Interviewer: A tryptophan sits midway along the helix that forms most of the binding site on our target, a DUF2007 domain-containing protein from Alphaproteobacteria.

The target sequence is: MVELVSTDDPVLLSWLMAQLADAEIGAVVFDSHTTALLPGTLGLIQSRVMVGDDDLDAARRILAQAGATP

The starting minibinder, of 75 residues, is: SRERKVRRVRRIFARIIRRAPGSRRALRNAADQVAAYLRAGRPDLARRYVERFFRYEPSAREFKDELIRVIEEDN

Predicted starting complex, target first:
């Protein structure tokens, strides 16, 4: 499996997972909790959306639809 | 009432789903989340959620303002 996107936006995550499911693309979400030791770095929770290698191109086309303007 | 507002919001989402059936799952999930915020007495969070959701969902953006008006109505 390969990473499609990493995001801390729960609205995008919910939207994307629903779109992938409608397209019958299997996806798994891993939470990445990073505690940084460097000054000025924040420990943020990022959700990594993982898809199968064969689905990556289709999943990228779906992600590109996010925020498409008329 | 909160439940009347929830019913109105759900009816608007049902209209959007008929216009954008390819986004049905995303739109149903959004309707459930907005209803949850309204039932919790948080129309402020419901409004913010709708604003953010339609940044990503391109279908039927013309309904965004109608949703916000219903969410923000007094009573």

How do they meet?

Designer: Every structure and binding outcome here is computed, not measured. That tryptophan, the target's Trp15, meets binder Phe53, Tyr56 and Glu57. Around it, the target offers hydrophobic Val11 and Leu12, polar Gln19, and acidic Asp9 and Asp22. Each design is made from and compared with the reference, the best so far.

Interviewer: Characterise the effect of the binder mutation Ser23→Asp.

Designer: Unfavourable: predicted binding suffers. This loop serine hydrogen-bonds to target Gln19, and the variant has no reliable placement. Repulsion from target Asp22 may contribute.

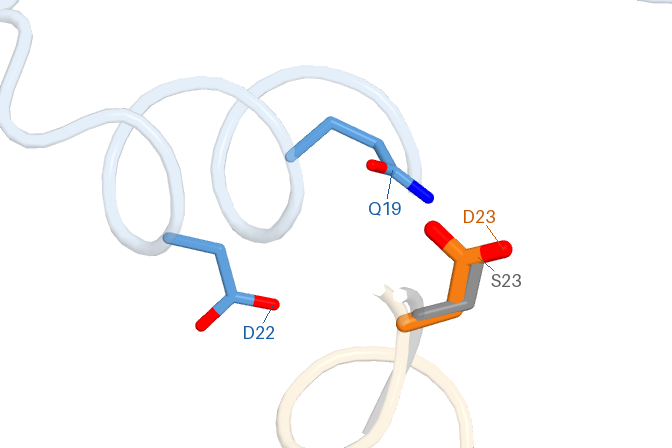
Ser23→Asp overlaid on the reference pose, with the old side chain gray, the new one orange, and target Gln19 and Asp22 blue. Each close-up shows one of several predicted models, with close polar atoms joined by dashes; only those that persist from model to model count as bonds in the text.

Interviewer: Does Glu57→Asp undermine what the reference does well?

Designer: Yes, it is predicted to. The loop glutamate hydrogen-bonds to target Trp15 and Gln19, and with aspartate the binding geometry is uncertain. The charge is unchanged but the side chain is shorter, so reach probably matters.

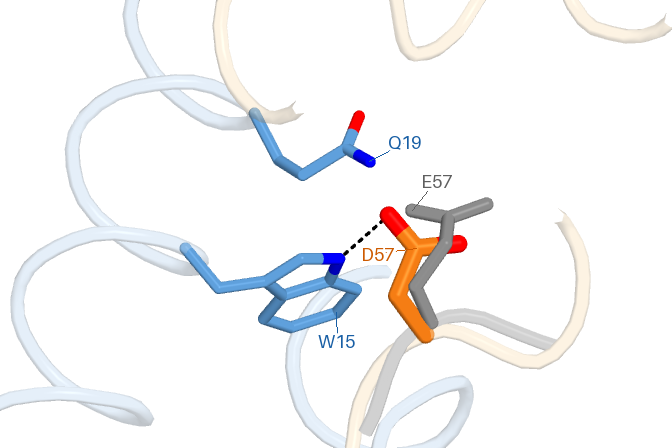
Glu57→Asp beside target Trp15 and Gln19.

Interviewer: What's the binding verdict on Ala26→Leu/Tyr56→Trp?

Designer: Unfavourable: weaker predicted binding. Ala26, in helix 2, grazes target Trp15, Ala18 and Gln19. Tyr56, in helix 3, hydrogen-bonds to target Asp9 and rests against Val11, Leu12 and Trp15. Both mutations add bulk, but no clear complex emerges, and neither can be blamed alone.

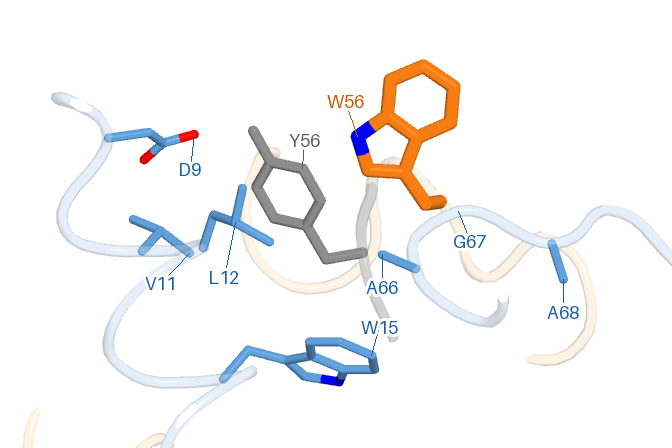
Tyr56→Trp overlaid on the reference pose, near target Asp9, Val11, Leu12 and Trp15.

Interviewer: Characterise the effect of Ser23→Asn.

Designer: Binding is expected to suffer. Asparagine could in principle replace serine's hydrogen bond to target Gln19, yet the binder finds no settled position. Since a neutral residue also loses, serine's small size may matter.

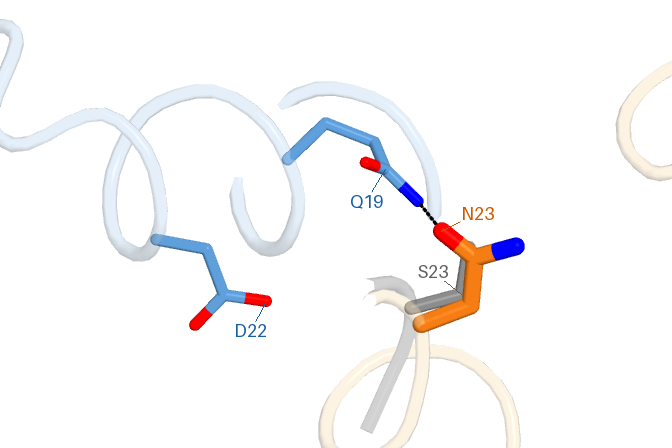
Ser23→Asn beside target Gln19 and Asp22.

Interviewer: Does Ser23→Leu/Arg61→Ala undermine the reference?

Designer: Yes, predicted binding weakens. Leucine cannot supply serine's hydrogen bond to target Gln19, nor alanine the one from Arg61, in helix 4, to target Ala68's backbone. The resulting pose is unreliable, and either loss could be responsible.

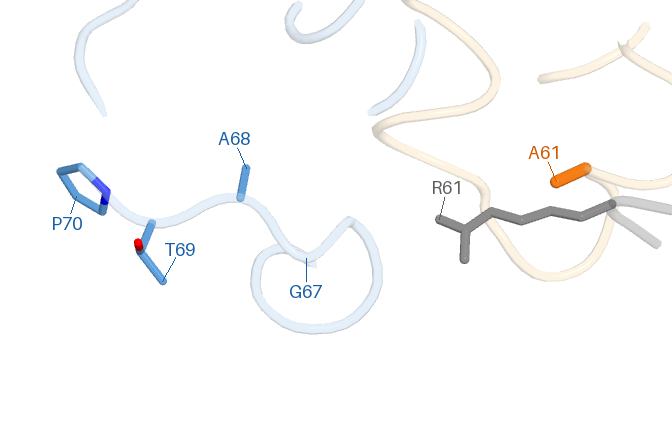
Arg61→Ala near target Gly67, Ala68, Thr69 and Pro70.

Interviewer: What's the verdict on Ala26→Val?

Designer: Weaker binding is predicted, with no trustworthy placement. Alanine already brushes the target helix, so a branched side chain may crowd it.

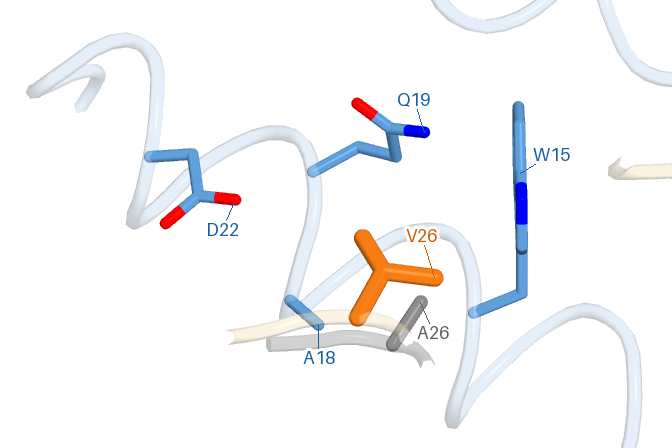
Ala26→Val facing target Trp15, Ala18, Gln19 and Asp22.

Interviewer: How would you characterise Glu57→Ala?

Designer: Unfavourable: computed binding suffers, and the complex is poorly defined. Alanine has no carboxylate to accept hydrogen bonds from target Trp15 and Gln19, which likely explains it.

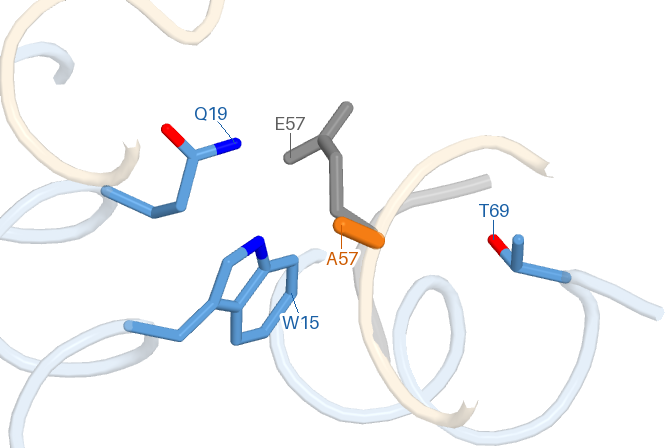
Glu57→Ala near target Trp15, Gln19 and Thr69.

Interviewer: Does Pro58→Lys undermine the reference?

Designer: No, it builds on it, with far stronger predicted binding. The loop proline lies against target Ala68, whereas lysine hydrogen-bonds to the backbone of target Ala66. Binder Tyr56 gives up its backbone hydrogen bond with target Gly67. Lysine's long reach and donor amine plausibly suit a carbonyl at the end of a target helix. This becomes the reference.

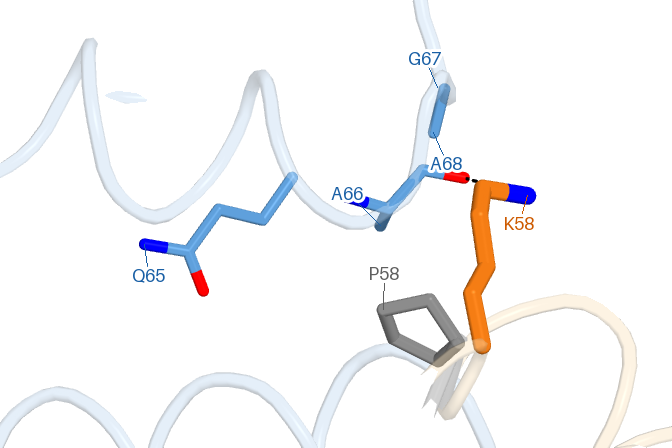
Pro58→Lys beside target Gln65, Ala66, Gly67 and Ala68.

Interviewer: What's the binding verdict on Ala26→Met?

Designer: Far weaker predicted binding, without a dependable pose. Even a flexible, unbranched replacement loses, suggesting little room where alanine approaches target Trp15, Ala18 and Gln19.

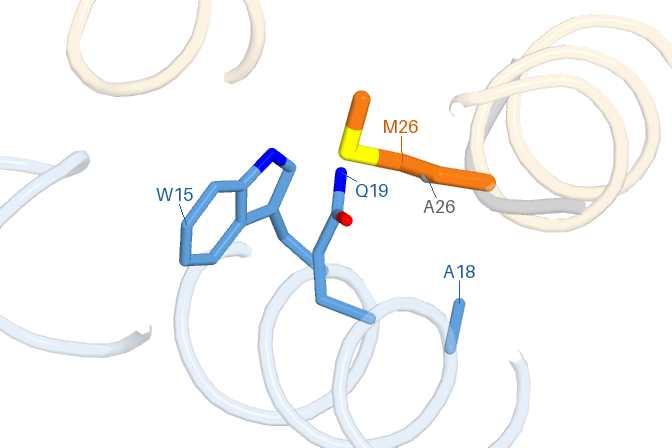
Ala26→Met overlaid on the reference pose, facing target Trp15, Ala18 and Gln19.

Interviewer: Characterise the effect of Arg52→Tyr.

Designer: Predicted binding suffers greatly. Arg52, in helix 3, forms a salt bridge with target Asp9 and leans on Val11. With tyrosine the placement is uncertain, perhaps because a rigid, neutral ring offers neither arginine's charge nor its flexibility.

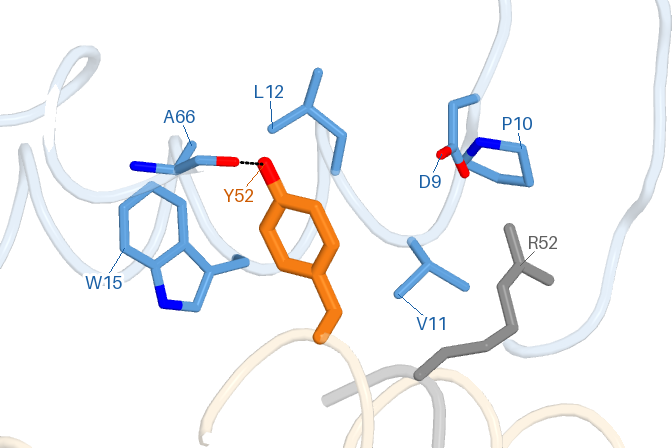
Arg52→Tyr near target Asp9, Pro10 and Val11.

Interviewer: Does Glu57→Arg undermine the reference?

Designer: Yes, severely, according to the prediction, and no convincing complex forms. Arginine reverses the charge and cannot accept a hydrogen bond from target Trp15's ring NH, a likely mismatch.

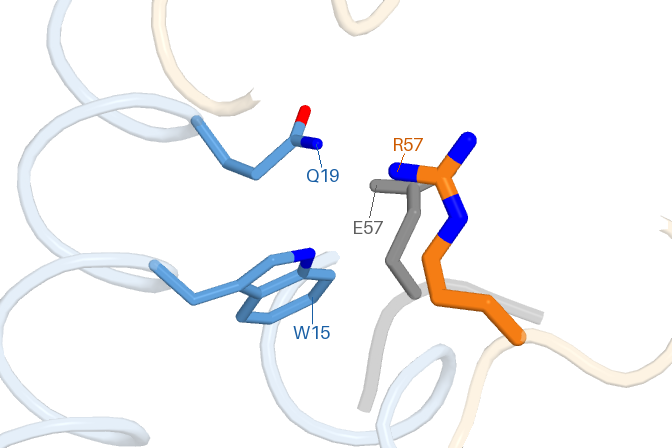
Glu57→Arg overlaid on the reference pose, beside target Trp15 and Gln19.

Interviewer: What's the verdict on Arg25→Gln/Tyr56→Glu?

Designer: Much weaker predicted binding, with the pose unresolved. Arg25, in helix 2, lies across target Ala18 and Ala21 and forms a salt bridge with Asp22, which glutamine cannot do. Glu56 trades an aromatic ring for negative charge near target Asp9. Either mutation could be costly.

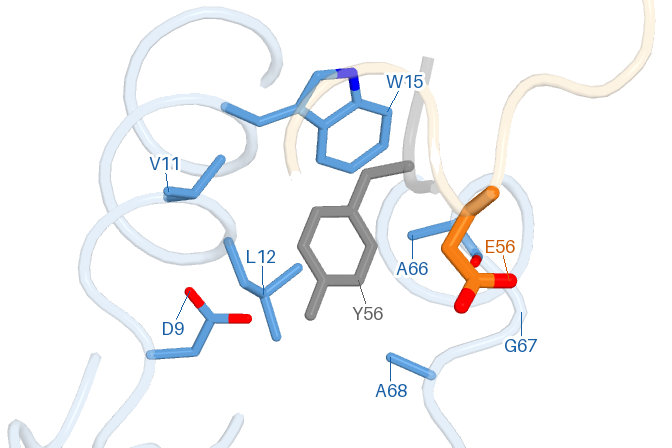
Tyr56→Glu overlaid on the reference pose, near target Asp9, Val11, Leu12 and Trp15.

Interviewer: Characterise the effect of Tyr49→Phe/Glu57→Asp.

Designer: Strongly unfavourable: modelled binding drops sharply. Phe49, in helix 3, keeps tyrosine's contact with target Val11. Asp57 touches and hydrogen-bonds to target Trp15 but loses Gln19. That fits aspartate's earlier setback, though the missing tyrosine hydroxyl may contribute.

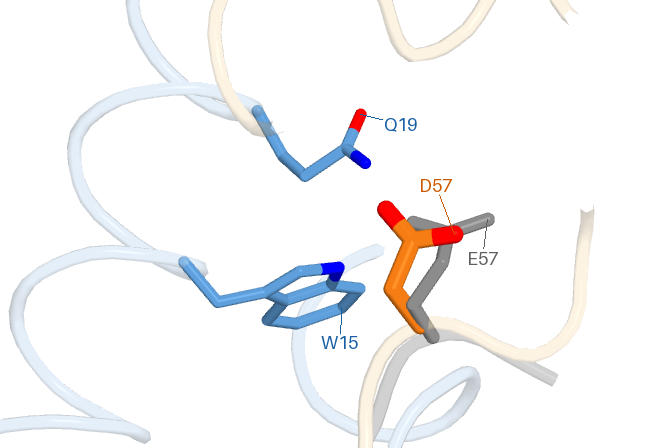
Glu57→Asp with target Trp15 and Gln19.

Interviewer: Does Leu27→Ile/Arg48→Leu undermine the reference?

Designer: No, it builds on it: predicted binding improves. Neither position, in helices 2 and 3 respectively, holds a consistent target contact before or after, so contacts don't explain the gain. Both mutations join Lys58 in the reference.

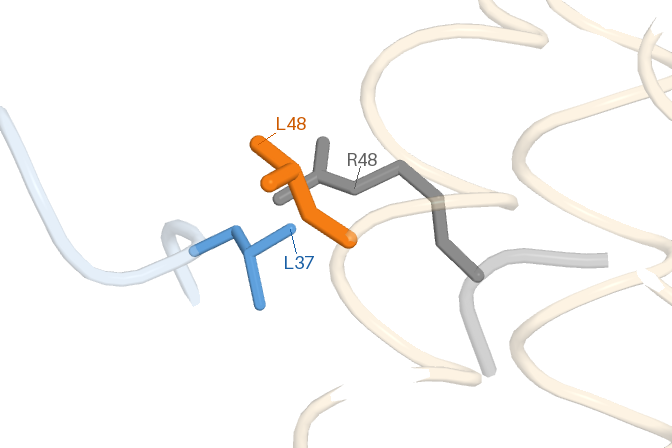
Arg48→Leu with target Leu37.

Interviewer: What's the binding verdict on Tyr49→Trp?

Designer: Favourable: stronger predicted binding. Tyrosine rests against target Val11, while tryptophan covers Pro10 too. The broader ring probably buries more of the hydrophobic start of that helix. Trp49 is carried forward.

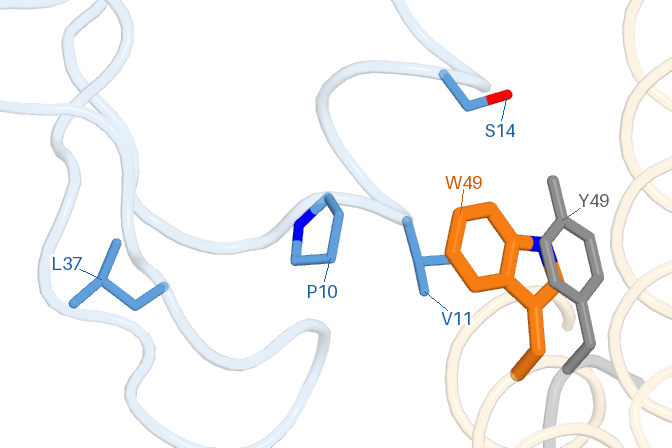
Tyr49→Trp near target Pro10, Val11, Ser14 and Leu37.

Interviewer: Characterise the effect of Val6→Ala/Phe54→Pro.

Designer: Neutral: predicted binding is essentially unaltered. Neither position, in helices 1 and 3, steadily touches the target, but contacts shift elsewhere. Binder Ala26 settles against target Trp15, binder Phe53 meets target Val11, and binder Tyr56 gains a backbone hydrogen bond to Trp15. These may offset binder Glu57 losing its bond to target Gln19. The reference stays.

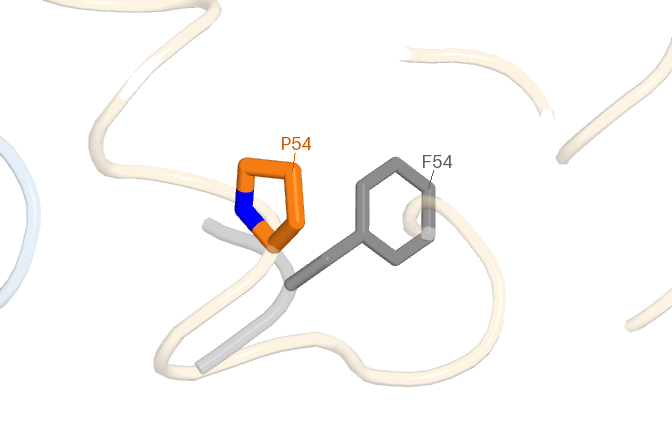
Phe54→Pro, with no target residue close enough to be drawn.

Interviewer: Does Gln33→Asn undermine the reference?

Designer: No, it is predicted to keep pace. Glutamine, in helix 2, has no lasting target contact, and asparagine only skims target Ser14, apparently too lightly to matter. It isn't retained.

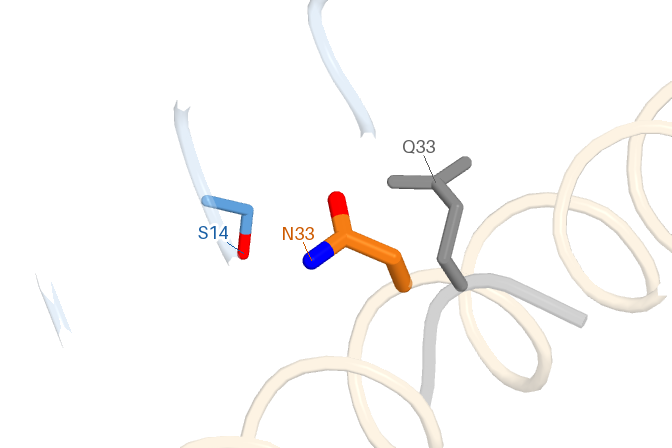
Gln33→Asn near target Ser14.

Interviewer: What's the verdict on Trp49→Phe/Lys58→Arg?

Designer: Far weaker predicted binding. Phenylalanine keeps target Val11 but loses Pro10. Arginine only brushes target Gln65, Ala66 and Gly67, without lysine's hydrogen bond to Ala66's backbone. Binder Phe53 gains contact with target Trp15, seemingly too little to compensate. The two mutations' costs can't be separated.

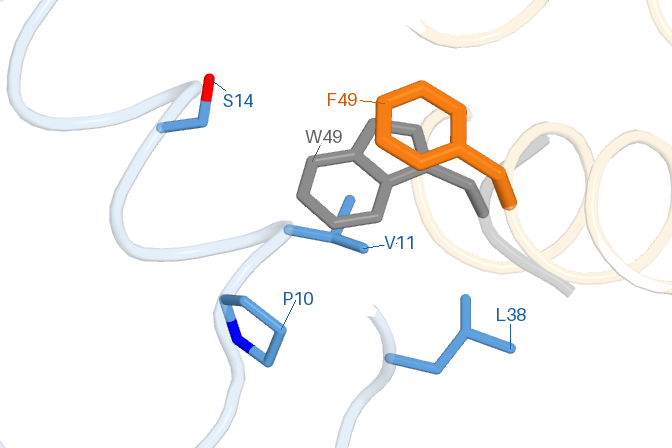
Trp49→Phe near target Pro10, Val11, Ser14 and Leu38.

Interviewer: Which design is best overall?

Designer: The one carrying Leu27→Ile/Arg48→Leu/Tyr49→Trp/Pro58→Lys. It is predicted to bind far better than the start, with a confidently modelled interface.

Its sequence is: SRERKVRRVRRIFARIIRRAPGSRRAIRNAADQVAAYLRAGRPDLARLWVERFFRYEKSAREFKDELIRVIEEDN

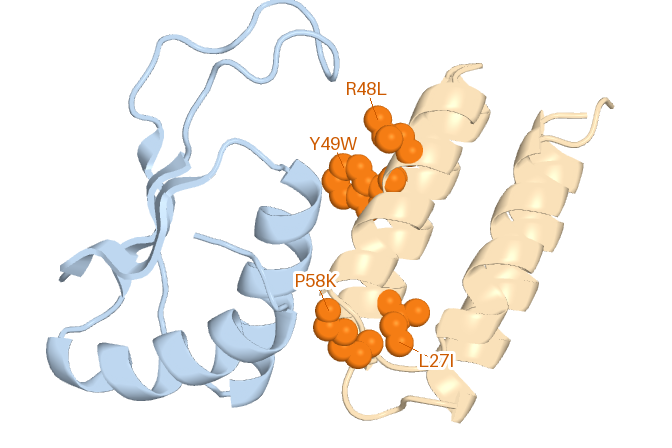
The whole final complex, with the target pale blue, the binder pale orange, and side chains that differ from the start as orange spheres.

Interviewer: What does this target want from a binder?

Designer: The predictions favour aromatic cover for its hydrophobic patch: binder Trp49 over target Pro10 and Val11, and binder Tyr56 against Val11, Leu12, Trp15 and Ala66, hydrogen-bonding to Asp9. Binder Arg52 also lies against Val11, though its salt bridge is absent from the final model.

Around that patch, they favour polar side chains of the right reach: Glu57 for target Trp15 and Gln19, small Ser23 for Gln19, and Lys58 for target Ala66's backbone. Binder Arg25 pairs with target Asp22, although neither it nor Tyr56 is mutated alone. Ile27 and Leu48 are favoured as a pair, for reasons unclear.

On the binder, the predictions argue against enlarging Ser23 or Ala26, putting tyrosine at position 52, and shortening Glu57 or removing or reversing its charge.